# Side-chain replacements at the interface of a minibinder and a DUF1311 protein

The target is a DUF1311 domain-containing protein from Aurantimonadaceae: MQRHLLILSSLAVLAQPASAQSSDAEADLATIRTCLSDQADDPRSCIGTVANPCQDAPGGASTIGIDTCLGRETAAWDTLLNKSYKIAVASAETMDKRLASDGIYEPGVAAALVKAQRAWIAYRDAECDRRYELFKEGTIRTNIASDCVLELTARRAIEFRGEE

The starting design is a minibinder of 64 residues: MKIDDIKNEEVYKKIFRAYRKVPREIEAPALIIKLKRRGNLIRAFYYLNPEAKEPVAILDLIDD

Computed backbone of the complex, before any changes:
Amino acid sequence: MQRHLLILSSLAVLAQPASAQSSDAEADLATIRTCLSDQADDPRSCIGTVANPCQDAPGGASTIGIDTCLGRETAAWDTLLNKSYKIAVASAETMDKRLASDGIYEPGVAAALVKAQRAWIAYRDAECDRRYELFKEGTIRTNIASDCVLELTARRAIEFRGEE
Amino acid sequence: MKIDDIKNEEVYKKIFRAYRKVPREIEAPALIIKLKRRGNLIRAFYYLNPEAKEPVAILDLIDD
């Protein structure tokens, strides 16, 4: 007689429901990656591919709704940017080791890349603040700033992707 | 008229989406949006900078 400790069947059922679901973030990444694959000659055309349908949904046309939708796509491009940046840093560190073994004094490829990325972040934040100030008279200023962050983040992600 | 005077969210969305779509052939950092209303008609003018004499785009909308 089995001990009927095979209540494990209930546990197996519980394990399966969790494995099938994706987060909105993973779906957004997949949407952008598919667009970039399909639009290899014009990757900037992929900017808006998450935000535009989001804004067309109920509540998405308000100032707050538009801002939320822009932020959602920005988060996806930021994830892509950070993944490509980590790969570029690792590649730059490898190059520094090769240059050092070739006798180059204090190679700085990785340090220069890190410095360039920090300067780019500072530029993005300053430029988007500048655009916010241009529209200060109206609540549209928040959508303008969020669109600026989306555009600049997406364009930077595309740049790093094109570095191999 | 001011952009905040627009209460129709679909009209607002179209004005904002045109800002995002206006070509930036010289890669200007921002657009200026000016609006004129005549009854139910809104005309949006998009400029590359505050000193620009000519708009780079004009959008006509019905706000009912």

The site is largely helical. Its hydrophobic residues, among them I66, L70, F135, I140 and I144, are accompanied by the acidic D56, D147 and E151 and the basic R131 and R155. The binder meets this surface mainly through its first helix and the loops on either side.

All structures and outcomes described here come from prediction, and none has been measured. Each trial modifies the best design so far, called the reference, and is compared with it.

## The first helix and its flanking loops

Trial 1 makes the replacement K13R in the binder's first helix, where the lysine lies against target Q55, A61 and I66 and forms a salt bridge with D56. With K13R, the predicted hold on the target loosens. The variant cannot be placed reliably, so it is only a conjecture that the bulkier guanidinium group fits poorly.

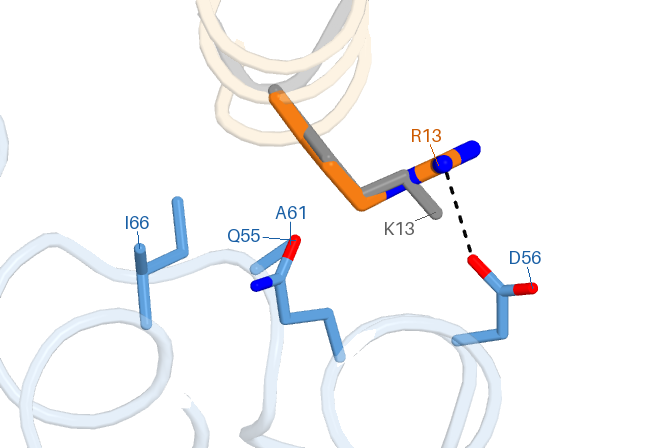
K13R beside target Q55, D56, A61 and I66, with the old side chain in gray, the new one in orange and target residues in blue. Only one of the repeated predictions is pictured each time, with dashes for its possible hydrogen bonds; only those that persist from model to model count as bonds in the text.

Trial 2 combines the loop replacements D4Y, P29S, A30N and L31I. Binder D4 touches target G138 and hydrogen-bonds to T139, while the other three only graze the stretch from E127 to F135. The variant is expected to lose affinity. No dependable pose emerges; losing the aspartate's hydrogen bonds may matter, but the four effects cannot be separated.

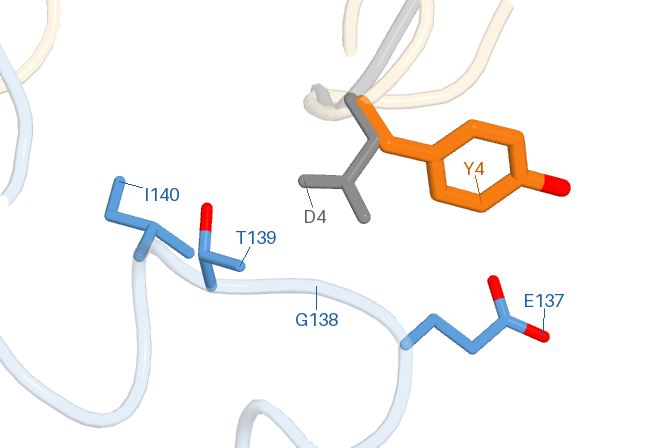
D4Y beside target E137, G138, T139 and I140.

Trial 3 brings together I3V, D4V, Y19I and P29N. Binder I3 rests on target I140, D4 on G138 and T139, and the helical Y19 on I144, while P29 is peripheral. The prediction is a large regression from the reference. The binder's position becomes uncertain, perhaps because several supporting contacts are disturbed at once.

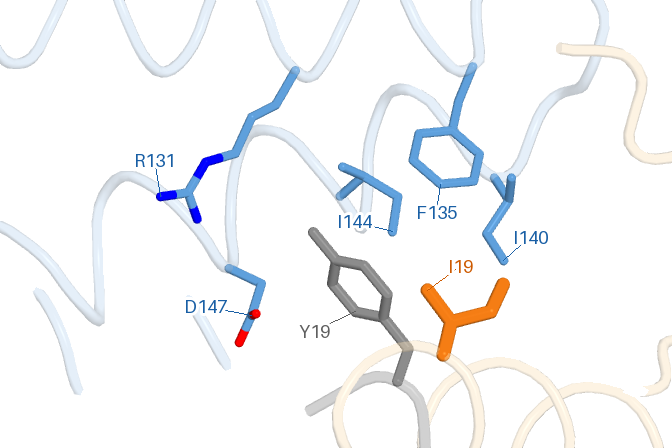
Y19I among target R131, F135, I140, I144 and D147.

Trial 4 introduces R17H on the helix, where the arginine contacts target N52 and pairs with D56. Per the model, recognition probably stays intact, and the starting design remains the reference. The histidine hydrogen-bonds to target Q55, which may offset the lost salt bridge.

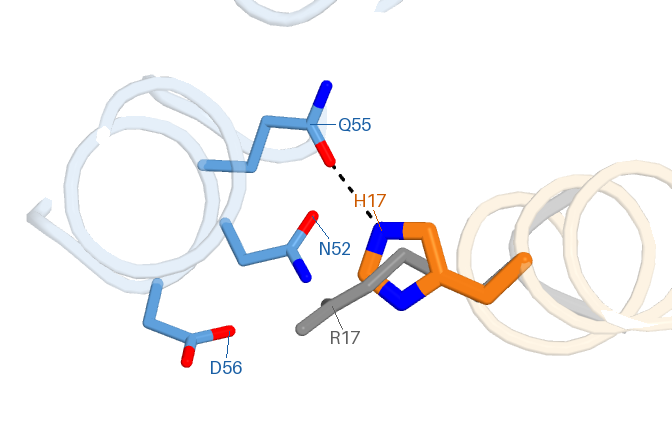
R17H near target N52, Q55 and D56.

Trial 5 tests R20Q, one turn further along, where the arginine hydrogen-bonds to target N52 and forms a salt bridge with D147. The computed verdict is a gain, and the variant becomes the reference. The glutamine lies against D147 and hydrogen-bonds to it. Binder K2, Y12 and R24 gain contacts with target E137, T63 and the I47 backbone respectively, although K13 leaves I66. A shorter polar side chain may let the helix settle more favorably.

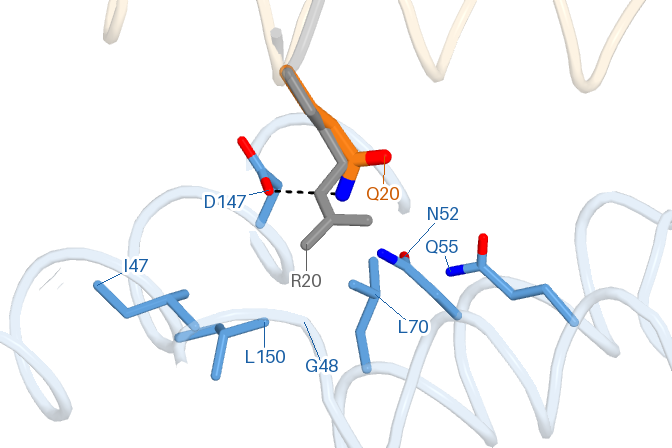
R20Q with nearby target residues, including I47, N52 and D147.

Trial 6 makes F16M in the middle of the helix, where the ring sits among target I66, L70, I140, N143, I144 and D147. With F16M, the modelled hold loosens greatly, and no trustworthy pose is found. Methionine is hydrophobic too, so the site probably needs the breadth and rigidity of the ring.

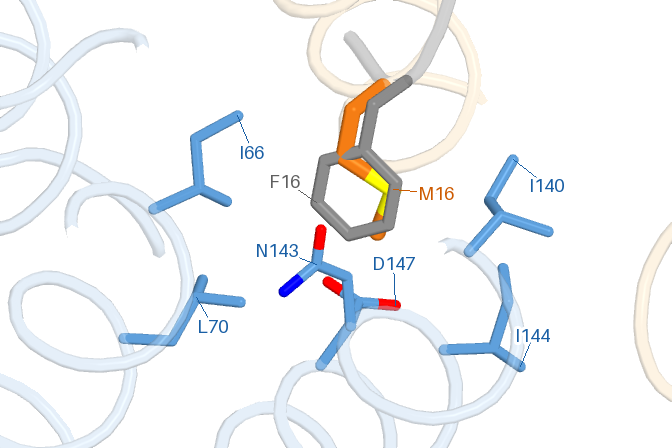
F16M among target I66, L70, I140, N143, I144 and D147.

Trial 7 combines E9D, K13L, E27D and I32T. On the helix, E9 touches target A61 and S62, and K13 touches A61 and pairs with D56. The loop residue E27 has no lasting partner, and I32, on the first strand, meets target L134. This variant is predicted to gain affinity, and all four replacements are carried forward. D9 and T32 keep their predecessors' contacts, while L13 gives up the salt bridge and lies against Q55, A61 and I66; binder F16 loses I144. Leucine's nonpolar packing could help, but no single replacement can be credited.

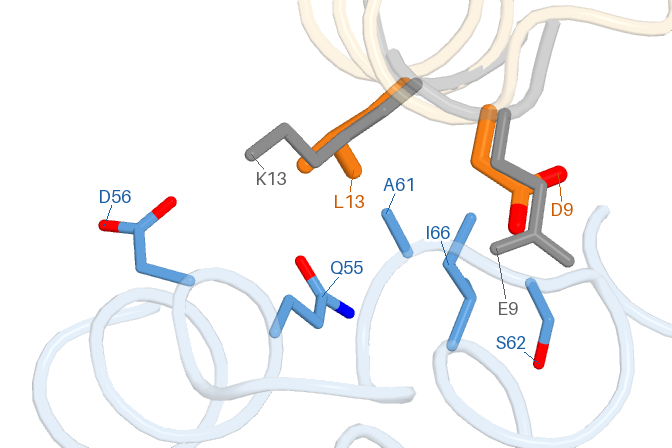
K13L and E9D beside target Q55, D56, A61, S62 and I66.

## The helix face and the loop that follows it

Trial 8 places A28S in the loop, at a position with no persistent target contact. The model shows a regression from the reference. Serine finds no partner either, while binder R24 leaves target I47 and approaches the like-charged R131, and T32 loses L134. The effect is presumably indirect, through the shape of the loop.

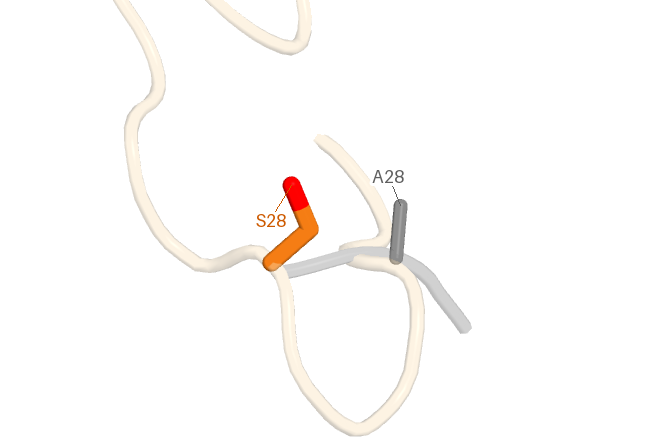
A28S, with the old binder laid onto the new pose and no target residue close enough to draw.

Trial 9 applies D9I, Y12W, F16T and Y19K along the helix. D9 meets target A61 and S62; Y12 lies on I66 and I140 and hydrogen-bonds to N143; F16 contacts I66, L70, N143 and D147; and Y19 covers F135 and I144. According to the model, recognition is probably severely impaired. The new contacts cannot be assigned, though the loss of F16 is a plausible contributor given trial 6.

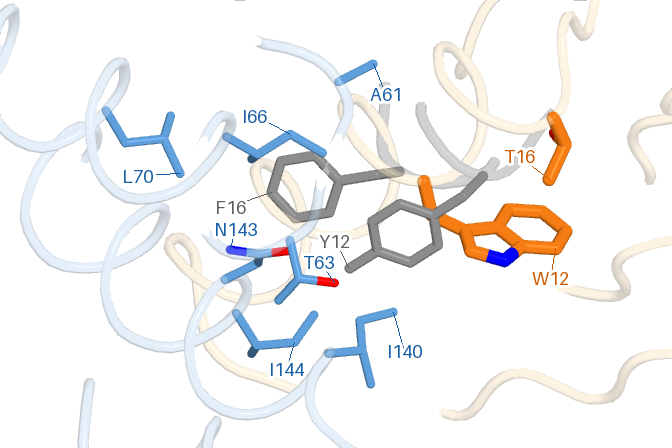
Y12W and F16T, laid onto the earlier design's pose, near target I66, L70, I140 and N143.

Trial 10 takes P29S alone, replacing a loop proline that has no stable contact with the target. The predicted verdict is a loss. Serine only brushes target E127, R130 and L134. Binder R24 again leaves I47 and nears R131, A30 loses R131, and K2 loses a salt bridge with E137. Proline's rigidity may keep the loop in a useful shape.

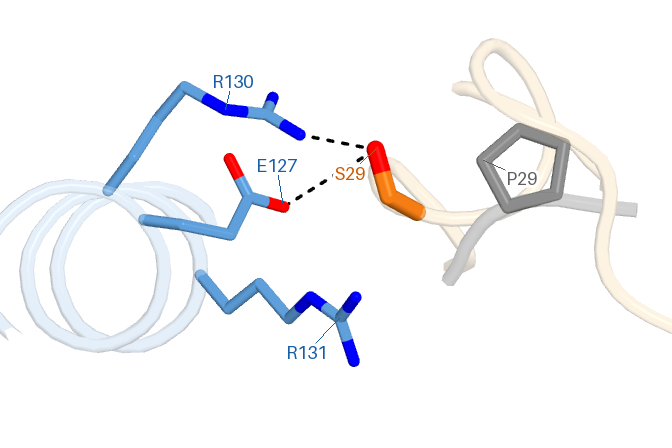
P29S near target E127, R130 and R131.

Trial 11 makes F16R, replacing the ring that contacts target I66, L70, N143 and D147. With F16R, the computed hold loosens sharply, leaving no reliable pose. Despite the nearby acidic D147, a flexible, charged side chain is probably a poor substitute for a ring on this largely nonpolar patch.

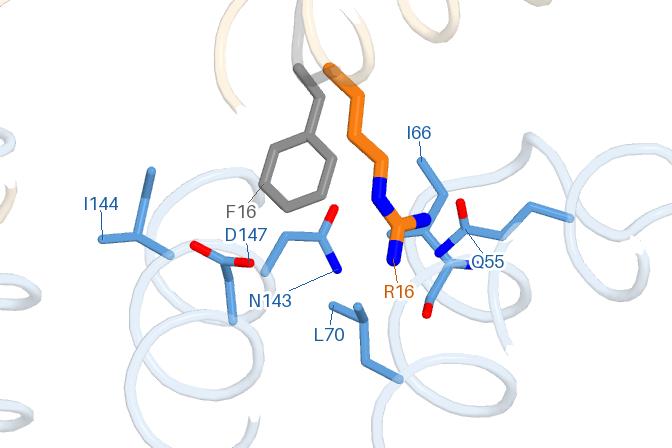
F16R, laid onto the earlier design's pose, near target I66, L70, N143 and D147.

Trial 12 introduces D9F early in the helix, where the aspartate adjoins target A61 and S62. The variant is expected to lose a great deal of affinity. Phenylalanine keeps both contacts and adds I66, but binder L13 loses A61, R24 its salt bridge with E151, and T32 its contact with L134. Accommodating the ring may displace the rest of the binder.

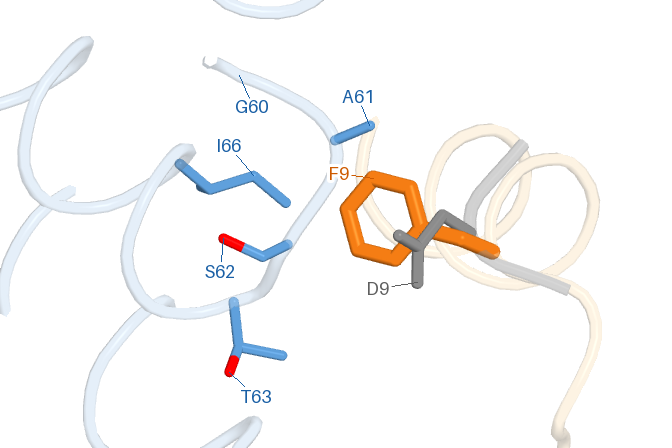
D9F beside target G60, A61, S62, T63 and I66.

Trial 13 tests P23K near the far end of the helix, where the proline makes no sustained target contact. The prediction is an improvement on the reference, and K23 is retained. The lysine forms salt bridges with target D147 and E151, and binder D27 pairs with R155. These attractions apparently outweigh the lysine's proximity to R131 and the lost contacts of binder A30 with R131 and T32 with L134.

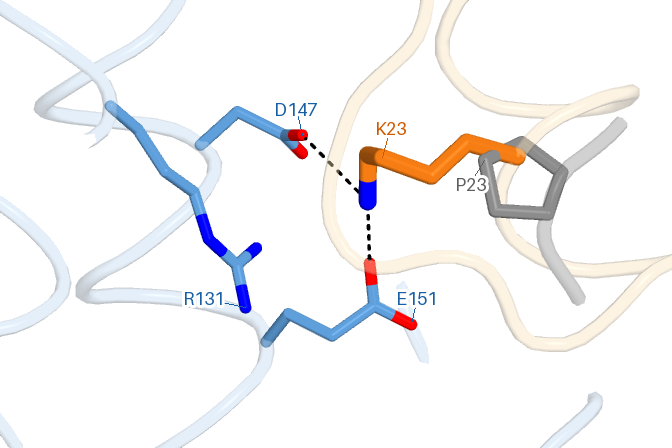
P23K among target R131, D147 and E151.

Trial 14 makes A30V in the loop, where the alanine only just reaches target L134. Per the model, A30V probably enhances recognition, and it joins the reference. Valine rests against both R131 and L134, suggesting that its extra methyl groups fill space that alanine leaves open.

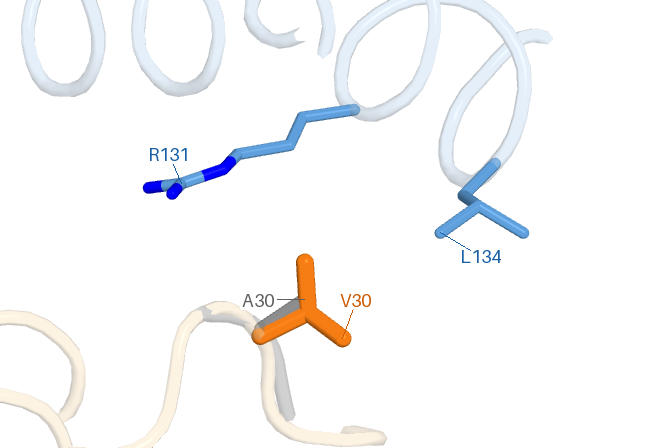
A30V beside target R131 and L134.

## Contacts around target I66 and I140

Trial 15 introduces L13S, replacing the helical leucine that lies against target Q55, A61 and I66. The computed verdict is neutral, so L13 stays. Serine touches only A61, and binder R17 shifts from N52 toward Q55. The leucine's packing therefore appears dispensable in this design.

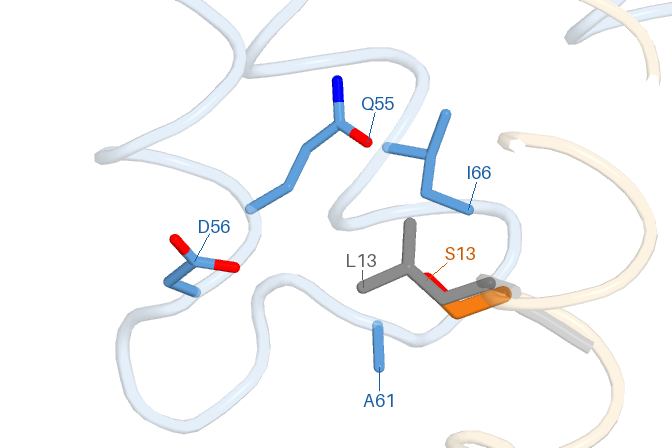
L13S near target Q55, D56, A61 and I66.

Trial 16 replaces the same leucine, with the same three contacts, by the original lysine. With L13K, the predicted hold is essentially unchanged, and the reference stands. Lysine keeps those contacts and restores the salt bridge with target D56, while binder R17 gains a hydrogen bond to N52. The ion pair may only repay the cost of removing water from its charges.

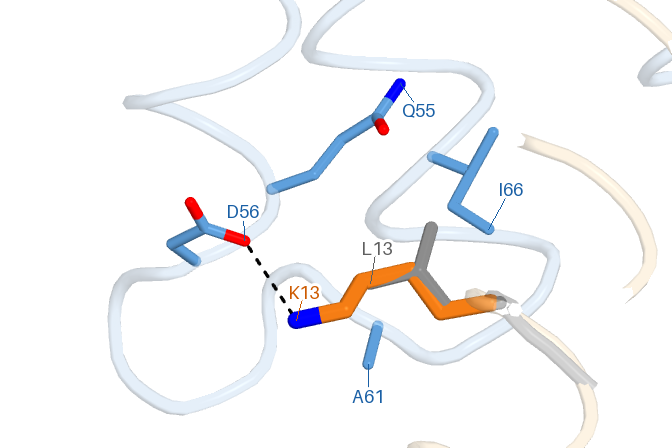
L13K near target Q55, D56, A61 and I66.

Trial 17 makes Y12H on the helix, where the tyrosine lies on target I66 and I140 and hydrogen-bonds to N143. The variant is predicted to lose affinity. Histidine merely skims these residues, along with A61 and T63, and binder R17 loses contacts with N52 and Q55. The smaller ring probably lacks the reach to pack and hydrogen-bond here.

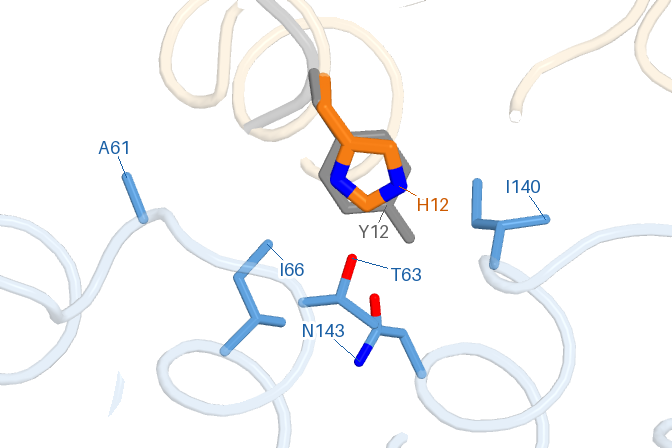
Y12H among target A61, T63, I66, I140 and N143.

Trial 18 tests Y12I, again replacing the tyrosine that spans target I66, I140 and N143. The modelled result is a regression from the reference. Isoleucine meets T63 instead, binder F16 loses I140, and R17 again loses contacts with N52 and Q55. Hydrophobicity alone seems unable to replace tyrosine's length and hydroxyl group.

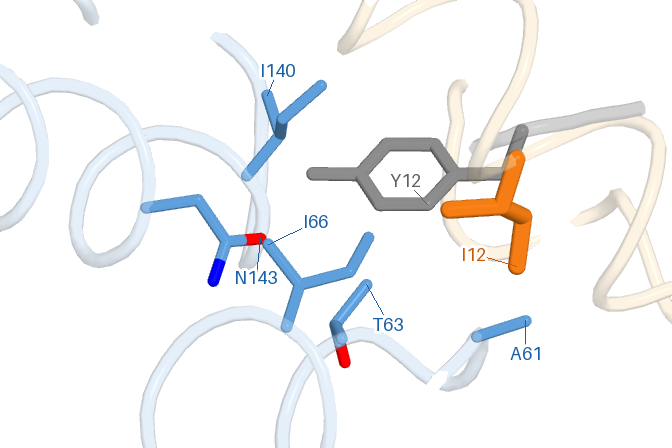
Y12I among target A61, T63, I66, I140 and N143.

Trial 19 places I3L in the N-terminal loop, where the isoleucine rests on target I140. By the model's account, recognition probably remains intact, and I3 is kept. Leucine makes the same contact, so the exact branching seems unimportant.

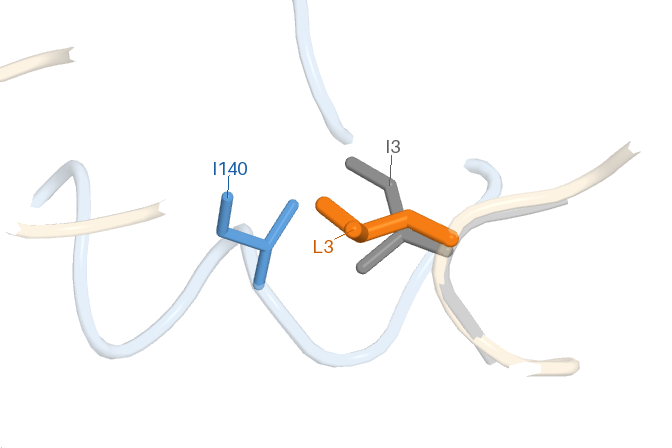
I3L beside target I140.

## The interface as a whole

The best design is the one produced in trial 14. It carries E9D, K13L, R20Q, P23K, E27D, A30V and I32T, has a confidently modelled interface, and is predicted to be far better than the start.

Its sequence is: MKIDDIKNDEVYLKIFRAYQKVKREIDAPVLTIKLKRRGNLIRAFYYLNPEAKEPVAILDLIDD

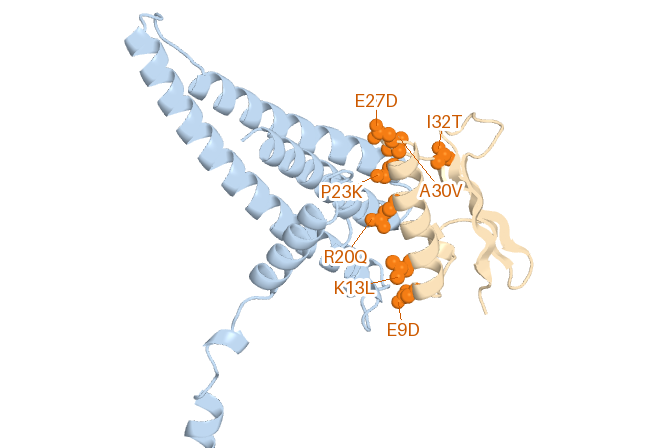
The final complex, with the target in pale blue, the binder in pale orange and the side chains that differ from the start as orange spheres.

The predictions favor a helix anchored by two aromatic residues: F16 on the target patch around I66, L70 and I140, and Y12 beside it, reaching N143 with a hydrogen bond. Further along, they favor a neutral hydrogen-bonding glutamine at binder position 20 against target D147, and a lysine at 23 that pairs with D147 and E151. The following loop fares best with A28 and P29 retained and a compact hydrophobic valine at 30 against target R131 and L134.

Binder D4 and Y19 supply contacts with target T139 and with F135 and I144 respectively, although neither is tested alone. Other positions are more permissive: 3 accepts isoleucine or leucine, 17 arginine or histidine, and 13 leucine, serine or lysine. The predictions argue against removing the ring at 16, shortening the side chain at 12, putting a bulky ring in place of the small acidic residue at 9, and introducing arginine at 13 or serine at 28 or 29.